# Swaps in a minibinder against a mosquito lipid-recognition protein

The target is an MD-2-related lipid-recognition domain-containing protein from Culicidae.

Target sequence: MSKLLLFAVACLIVPSSFGQLEVQKCKKGSIPTKLVIEGCSKAPCTIVNGQNLKFSAEFINPTATNTLKAKVIPRLAGLTIPYELPKEHQDGCQKLNNAKCPLEANQRIEASGDVPVESPVSNVKINIEFQLHADSGIAVCFKIDAKVVNK

Starting binder: QSPIEQLREELLETRQILEQAMKSLRAVRARIAGDEAEAKKFRQYQNFYREVKAKHAMVIRMLRALAQ

In silico complex, binder last:
């Protein structure tokens, strides 16, 4: 097996940096079928305190719902870091690119947004849990590692 | 990794977090000046500081117990 063949395979694997991040599953809710975070090709994502984070995602909506509420739960050392999404970012129905609420079961949804980053701590690896709450319960939930930096 | 080494790493990490949480708490306090959003943030950061302080103290007690 030649050294050239091994390099070619490694290059083909790396192109996922353009589109999709691997995420950790939650106990409840599905993970997105596609997640892109601007500036992040692989977790842990470096995010900048005091700047916004741009994302896009695709997911399959599991049950009919009139509402979608977004929640973000950052954790460090088993503790929840205080963070609250600004009100204008909490309504997931306002983030949909290919649909309007109410949503149907098994509907493919494209969403994107621009979320402010504010953390009382930096230079440490944190785990960020993202949840979308539908009428019947958590529709989407995933976790991703990040490192908050200042500037 | 031994339990003692793991606890020593937790001690250093919780101390670092505690110092940063205190610095952030002071910065928010300076910004309150009648701003309700900053006042709410101050209370949230104060609670987080207390939680980190409690975890840090627990790690110290566990290290002392293992040293006996």
């Amino acid at each position: 097996m030649s050294k050239l063949l091994l390099f070619a395979v490694a290059c083909l694997i790396v192109p996922s940096s353009f589109g999709q991040l691997e995420v950790q599953k939650c106990k409840k809710g599905s993970i997105p079928t596609k997640l892109v975070i601007e500036g992040c090709s692989k977790a842990p994502c470096t995010i900048v305190n005091g700047q916004n984070l741009k994302f896009s995602a695709e997911f399959i909506n599991p049950t009919a719902t009139n509402t979608l509420k977004a929640k973000v739960i950052p954790r460090l050392a088993g503790l929840t870091i205080p963070y609250e999404l600004p009100k204008e970012h909490q309504d997931g129905c306002q983030k949909l690119n290919n649909a309007k609420c109410p949503l149907e079961a098994n509907q493919r949804i494209e969403a994107s947004g621009d979320v402010p980053v504010e953390s009382p701590v930096s230079n440490v690896k944190i785990n960020i849990e993202f949840q979308l709450h539908a009428d019947s319960g958590i529709a989407v939930c995933f976790k991703i590692d990040a490192k908050v930096v200042n500037k | 990794q031994s339990p003692i080494e793991q606890l020593r790493e937790e001690l250093l990490e919780t101390r670092q977090i505690l110092e940063q949480a205190m610095k952030s708490l002071r910065a928010v306090r300076a910004r309150i000046a009648g701003d309700e959003a900053e006042a709410k943030k101050f209370r949230q950061y104060q609670n987080f500081y207390r939680e980190v302080k409690a975890k840090h103290a627990m790690v110290i007690r566990m290290l002392r117990a293992l040293a006996q």

All structures and binding outcomes here are computed predictions, not laboratory measurements.

## Round 1: I17L

I17, on the binder's first helix, rests against target L76. I17L is worth a look, because it sharply impairs predicted binding. No reliable pose emerges. Leucine is similarly hydrophobic, so the different branching probably matters.

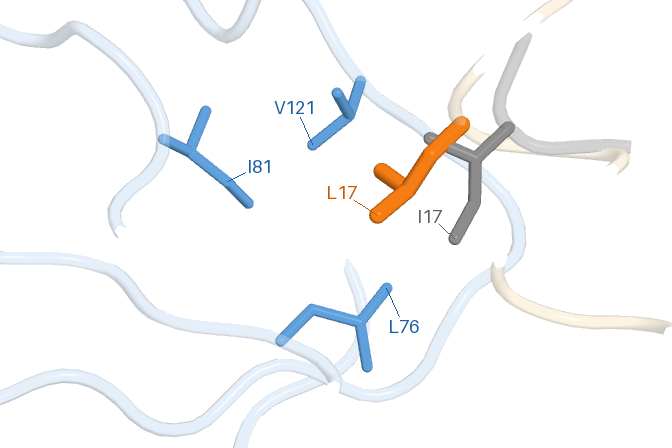
I17L near target L76, I81 and V121, with the old side chain gray, the new orange and the target blue. The close-ups each come from a single predicted structure, whose polar contacts are dashed; only those that persist from model to model count as bonds in the text.

## Round 2: E10L, A33G, D35N

Binder E10, on helix 1, and loop residues A33 and D35 make no lasting target contact. Binding-wise, the variant is predicted to be improved, and it becomes the working design. The replacements also stay off the target, so contacts cannot explain the gain.

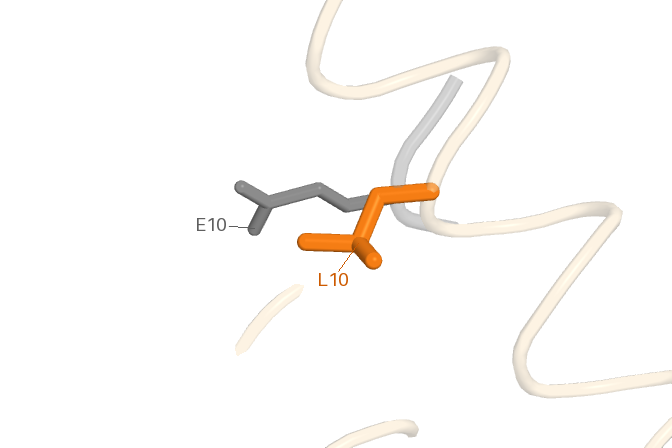
E10L, with no target residue close enough to draw.

## Round 3: Q6I, Q16R, Y45W

Binder Q6 is outside the interface, Q16 grazes target S122 to V124, and Y45, on helix 2, lies against target P82 and P120. With these swaps, the binder's modelled hold loosens greatly. W45 keeps both prolines and R16 hydrogen-bonds to the target's N123 backbone, but binder S24 loses target P120. The bulkier side chains may displace helix 1.

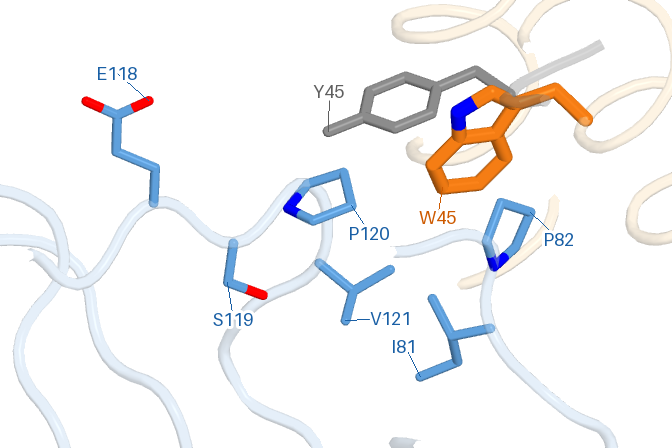
Y45W near target P82 and P120.

## Round 4: L10E, S24N, G33A, H56R

Only binder S24 engages the target, touching P120 and hydrogen-bonding to its backbone. This set deserves a look, because it severely impairs predicted binding. The pose is uncertain. Asparagine may fit poorly in serine's small space, though no swap is isolated.

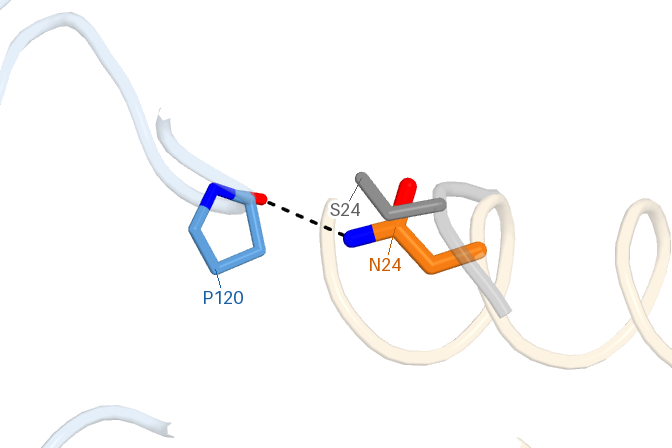
S24N beside target P120.

## Round 5: Q44M

Binder Q44, on helix 2, brushes target P82 and E84. In predicted binding, the variant is essentially unchanged and is not kept. Methionine settles against target P82 and Y83, apparently to little benefit.

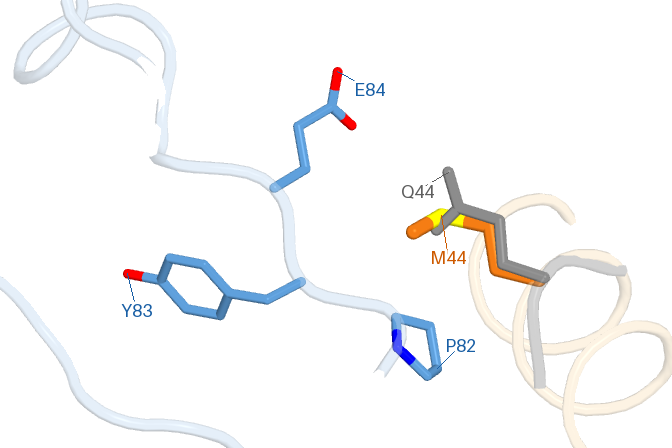
Q44M near target P82, Y83 and E84.

## Round 6: I17T, Q20F, F48Y, K55Q

Binder I17 meets target L76, while Q20 and K55 hydrogen-bond to target S122 and A77, respectively. Binder F48 covers target T80 to P82, P120 and V121. With these swaps, the predicted hold loosens drastically, leaving no dependable pose. Adding hydroxyls to hydrophobic contacts while replacing hydrogen-bonding residues offers several possible causes.

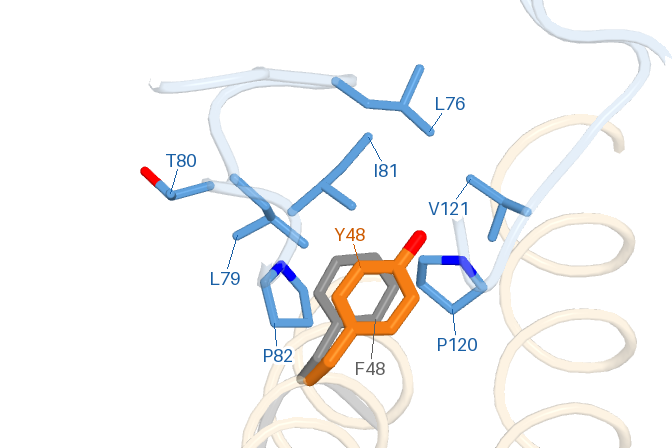
F48Y laid onto the earlier pose, near target I81, P82, P120 and V121.

## Round 7: E51Q

Binder E51, on helix 2, leans on target L79. E51Q is worth noting, because it hardly moves predicted binding. Glutamine keeps the contact, suggesting that the charge matters little. The working design retains E51.

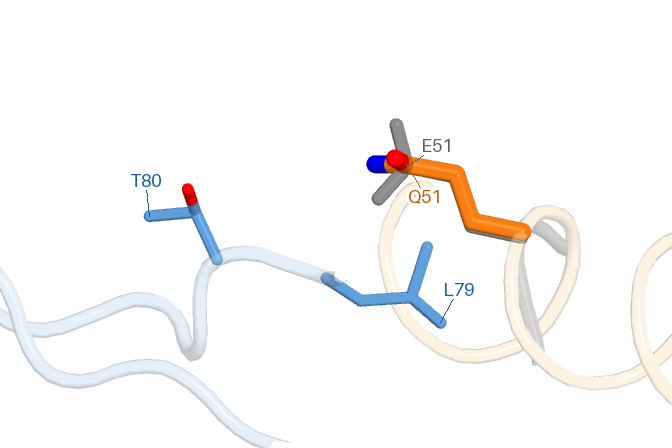
E51Q beside target L79 and T80.

## Round 8: G33A, K53R, H56R

These binder loop and helix 2 residues have no steady target partners. Binding-wise, the variant is computed to be about the same and is set aside. The replacements are conservative and remain outside the interface, which probably explains the tolerance.

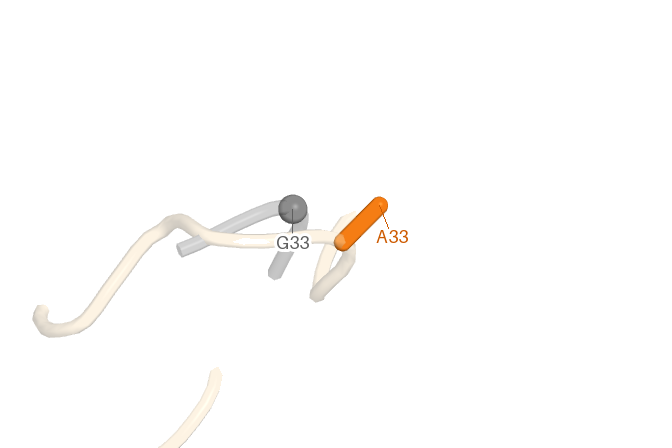
G33A, with no target residue in drawing range.

## Round 9: I17L, Q20V, A21R, S24A

Along binder helix 1, I17 touches target L76, Q20 and S24 hydrogen-bond to target S122 and P120, and A21 skims target P120 and V121. With these swaps, the expected hold loosens greatly. No pose is trustworthy. Valine and alanine cannot supply those side-chain hydrogen bonds, which may compound the effect of I17L.

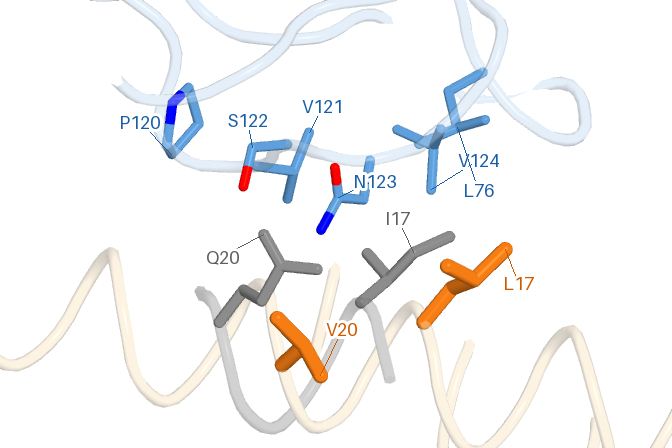
Q20V and I17L laid onto the earlier pose, near target L76, V121 and S122.

## Round 10: I17L, G33A, E51Q

Binder I17 and E51 contact target L76 and L79, respectively; G33 has no partner. The combination merits attention, because it strongly impairs predicted binding. L17 reaches target L76 and V121, but binder Q20 loses its bond to the target's S122 side chain. I17L is the likeliest cause, since the other swaps appear in neutral rounds.

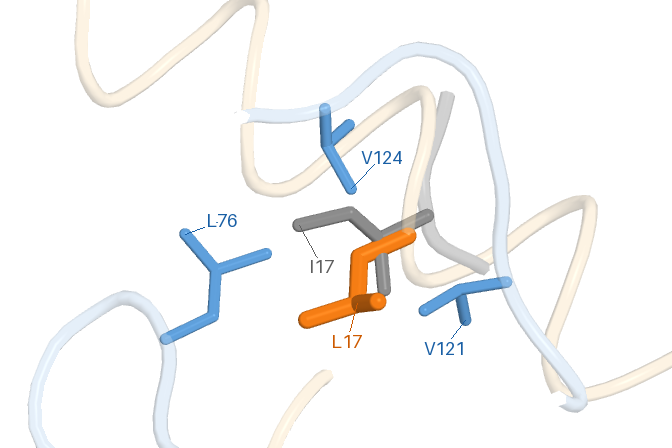
I17L near target L76, V121 and V124.

## Round 11: Q16L, K41H, E51Y, V52Q

Binder Q16 grazes target S122 to V124, K41 forms a salt bridge with target E118, and E51 and V52 meet target L79. Binding-wise, the variant is predicted to be badly impaired. Its placement is unresolved. Mostly neutral histidine may forfeit the bridge, and polar Q52 may suit the target's leucine poorly.

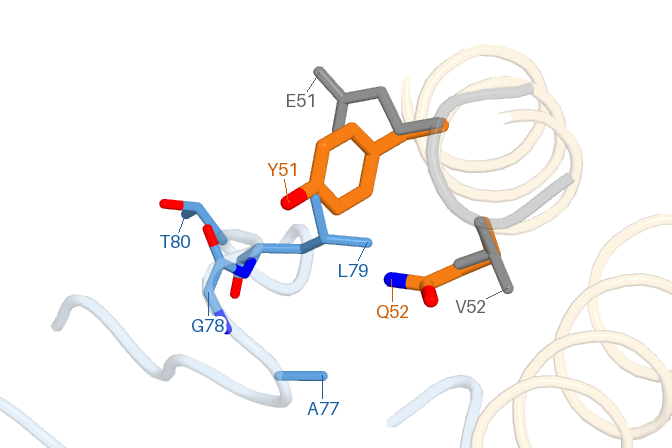
E51Y and V52Q laid onto the earlier pose, near target A77 to T80.

## Round 12: S24K, R31N, E51F

Binder S24 bonds to the target's P120 backbone, R31 just reaches target E118, and E51 touches target L79. With these swaps, the modelled hold loosens markedly. K24 touches target P120 without the hydrogen bond, N31 has no partner, and F51 moves to target P82. Both the missing bond and the rearranged packing could contribute.

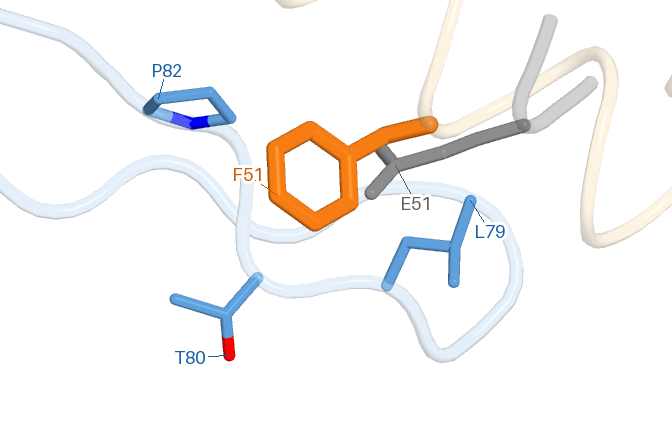
E51F near target L79, T80 and P82.

## Round 13: L10E, L18A, G33A

None of these binder residues steadily contacts the target. The trio is worth a look, because it greatly impairs predicted binding. Contacts are unchanged and offer no explanation. Removing two helix 1 leucines might weaken the binder's own fold.

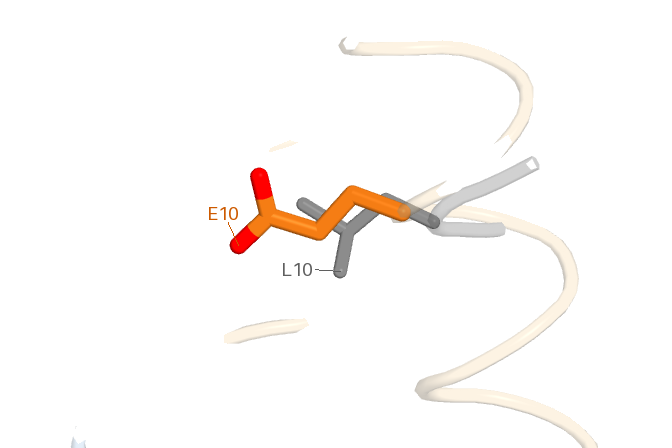
L10E, with no target residue near enough to show.

## Round 14: Q20Y

Binder Q20 lies against target V121 and S122, hydrogen-bonding to the serine's backbone and side chain. In predicted binding, the variant is improved, and it becomes the working design.

The pose shifts. Y20 rests on target I81 and P120 and bonds to the P82 backbone, probably benefiting from a flat ring with a polar tip. Binder L10 gains target A77, and E13 gains target L76 and V124, while S24 lets go of target P120 and K40 loses its salt bridge to target E84.

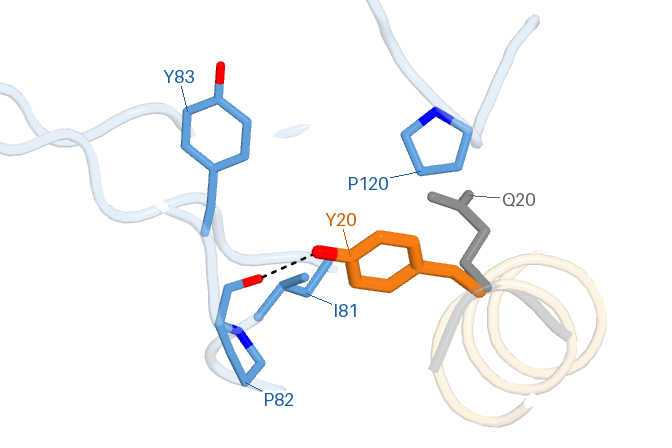
Q20Y near target I81, P82 and P120, with the old binder laid onto the new pose.

## Round 15: Q44M

Binder Q44 now only brushes target P82. With Q44M, the predicted hold is about unchanged, so Q44 stays. Methionine sits closer against that proline, but again the added packing seems unimportant.

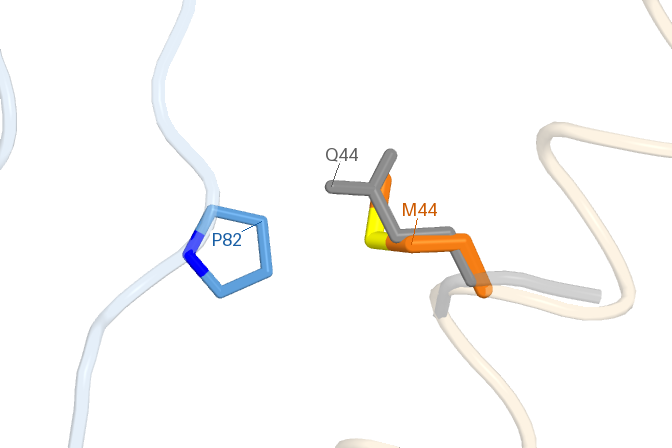
Q44M beside target P82.

## Round 16: I17A

Binder I17 now nestles among target L76, L79 and I81. I17A is instructive, because it severely impairs predicted binding. Alanine scarcely reaches target L76 and is probably too small to fill this hydrophobic patch.

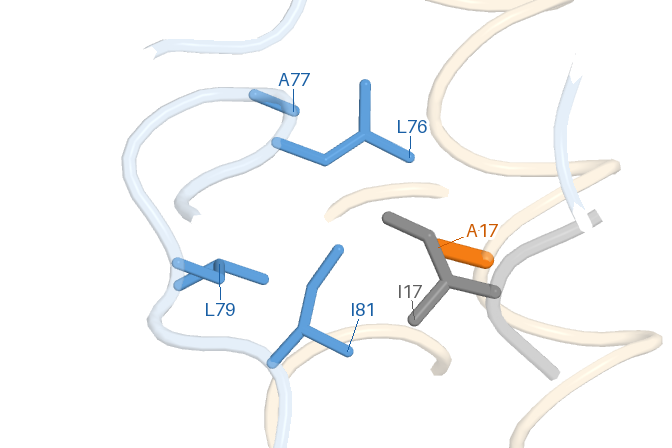
I17A near target L76, L79 and I81.

## Round 17: Q16L, Y20I, E51L

Binder Q16 and Y20 bond to the target backbone at S122 and P82, respectively, and E51 touches target L79. Binding-wise, the variant is modelled as heavily impaired. L16 meets target V124, I20 meets target P120 and V121, and L51 has no partner. Binder I17 also loses target L79 and I81. The new nonpolar contacts seemingly cannot repay the lost bonds and packing.

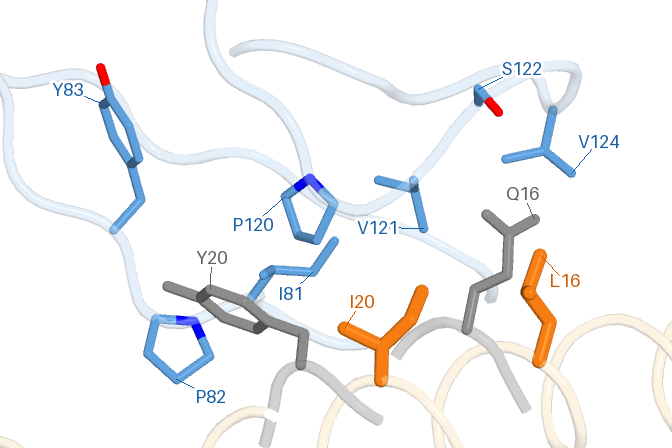
Y20I and Q16L near target P82, P120, V121, S122 and V124.

## Round 18: E13L, I17L, Y20Q, A21T

Binder E13 touches target L76 and V124; I17 meets target L76, L79 and I81; Y20 engages target I81, P82 and P120; A21 has no partner. With these swaps, the predicted hold tightens, and all are kept.

The pose shifts again. L17 rests on target L76 and V121, Q20 bonds to the target's S122 backbone, and L13 and T21 make only glancing contact. Binder S24 regains target P120 and R31 forms a salt bridge with target E118, although E51 leaves target L79. Leucine at binder position 17 thus seems to depend on its neighbours, but no single swap can take the credit.

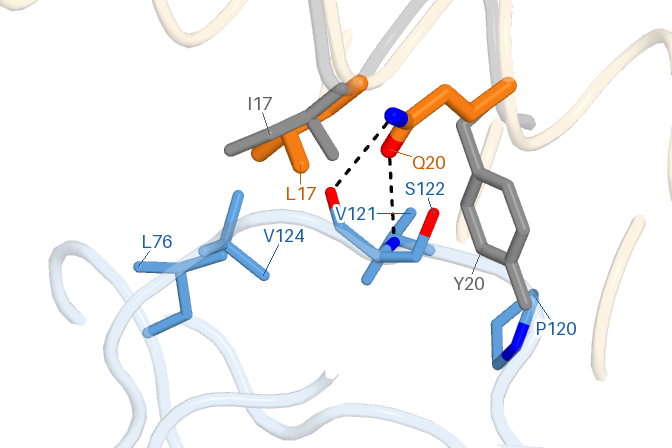
I17L and Y20Q near target L76, V121 and S122, with the old binder laid onto the new pose.

## The resulting design

Round 18 gives the best design overall, predicted to bind far better than the start. It carries E10L, E13L, I17L, A21T, A33G and D35N.

Final binder: QSPIEQLRELLLLTRQLLEQTMKSLRAVRARIGGNEAEAKKFRQYQNFYREVKAKHAMVIRMLRALAQ

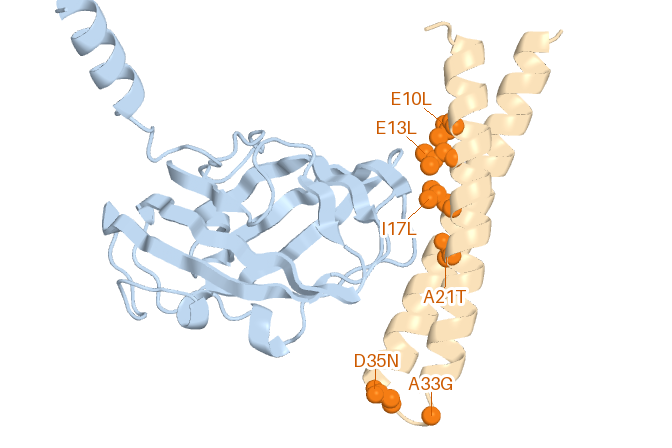
The final complex, with the target pale blue, the binder pale orange and side chains changed from the start as orange spheres.

## What this target wants

On binder helix 1, the predictions favor a sizeable hydrophobic residue at 17 against target L76: isoleucine, or leucine alongside the round 18 changes. Position 20 does best with a hydrogen-bonding side chain, glutamine or tyrosine depending on the pose. Q16 and the small S24 bond to the target backbone at S122 and P120.

On binder helix 2, the favored design keeps aromatic Y45 and F48 against target P82 and nearby residues, V52 on target L79, and K55 at the target's A77 backbone. Positive R31, K40 and K41 on the binder pair with target E118 and E84. These roles rest on modelled contacts, since no single swap tests them.

The predictions argue against shrinking binder residue 17 and, less directly, against aliphatic residues at 20, larger residues at 24, or removing L10 and L18 together. Extra packing at 44 brings no expected gain.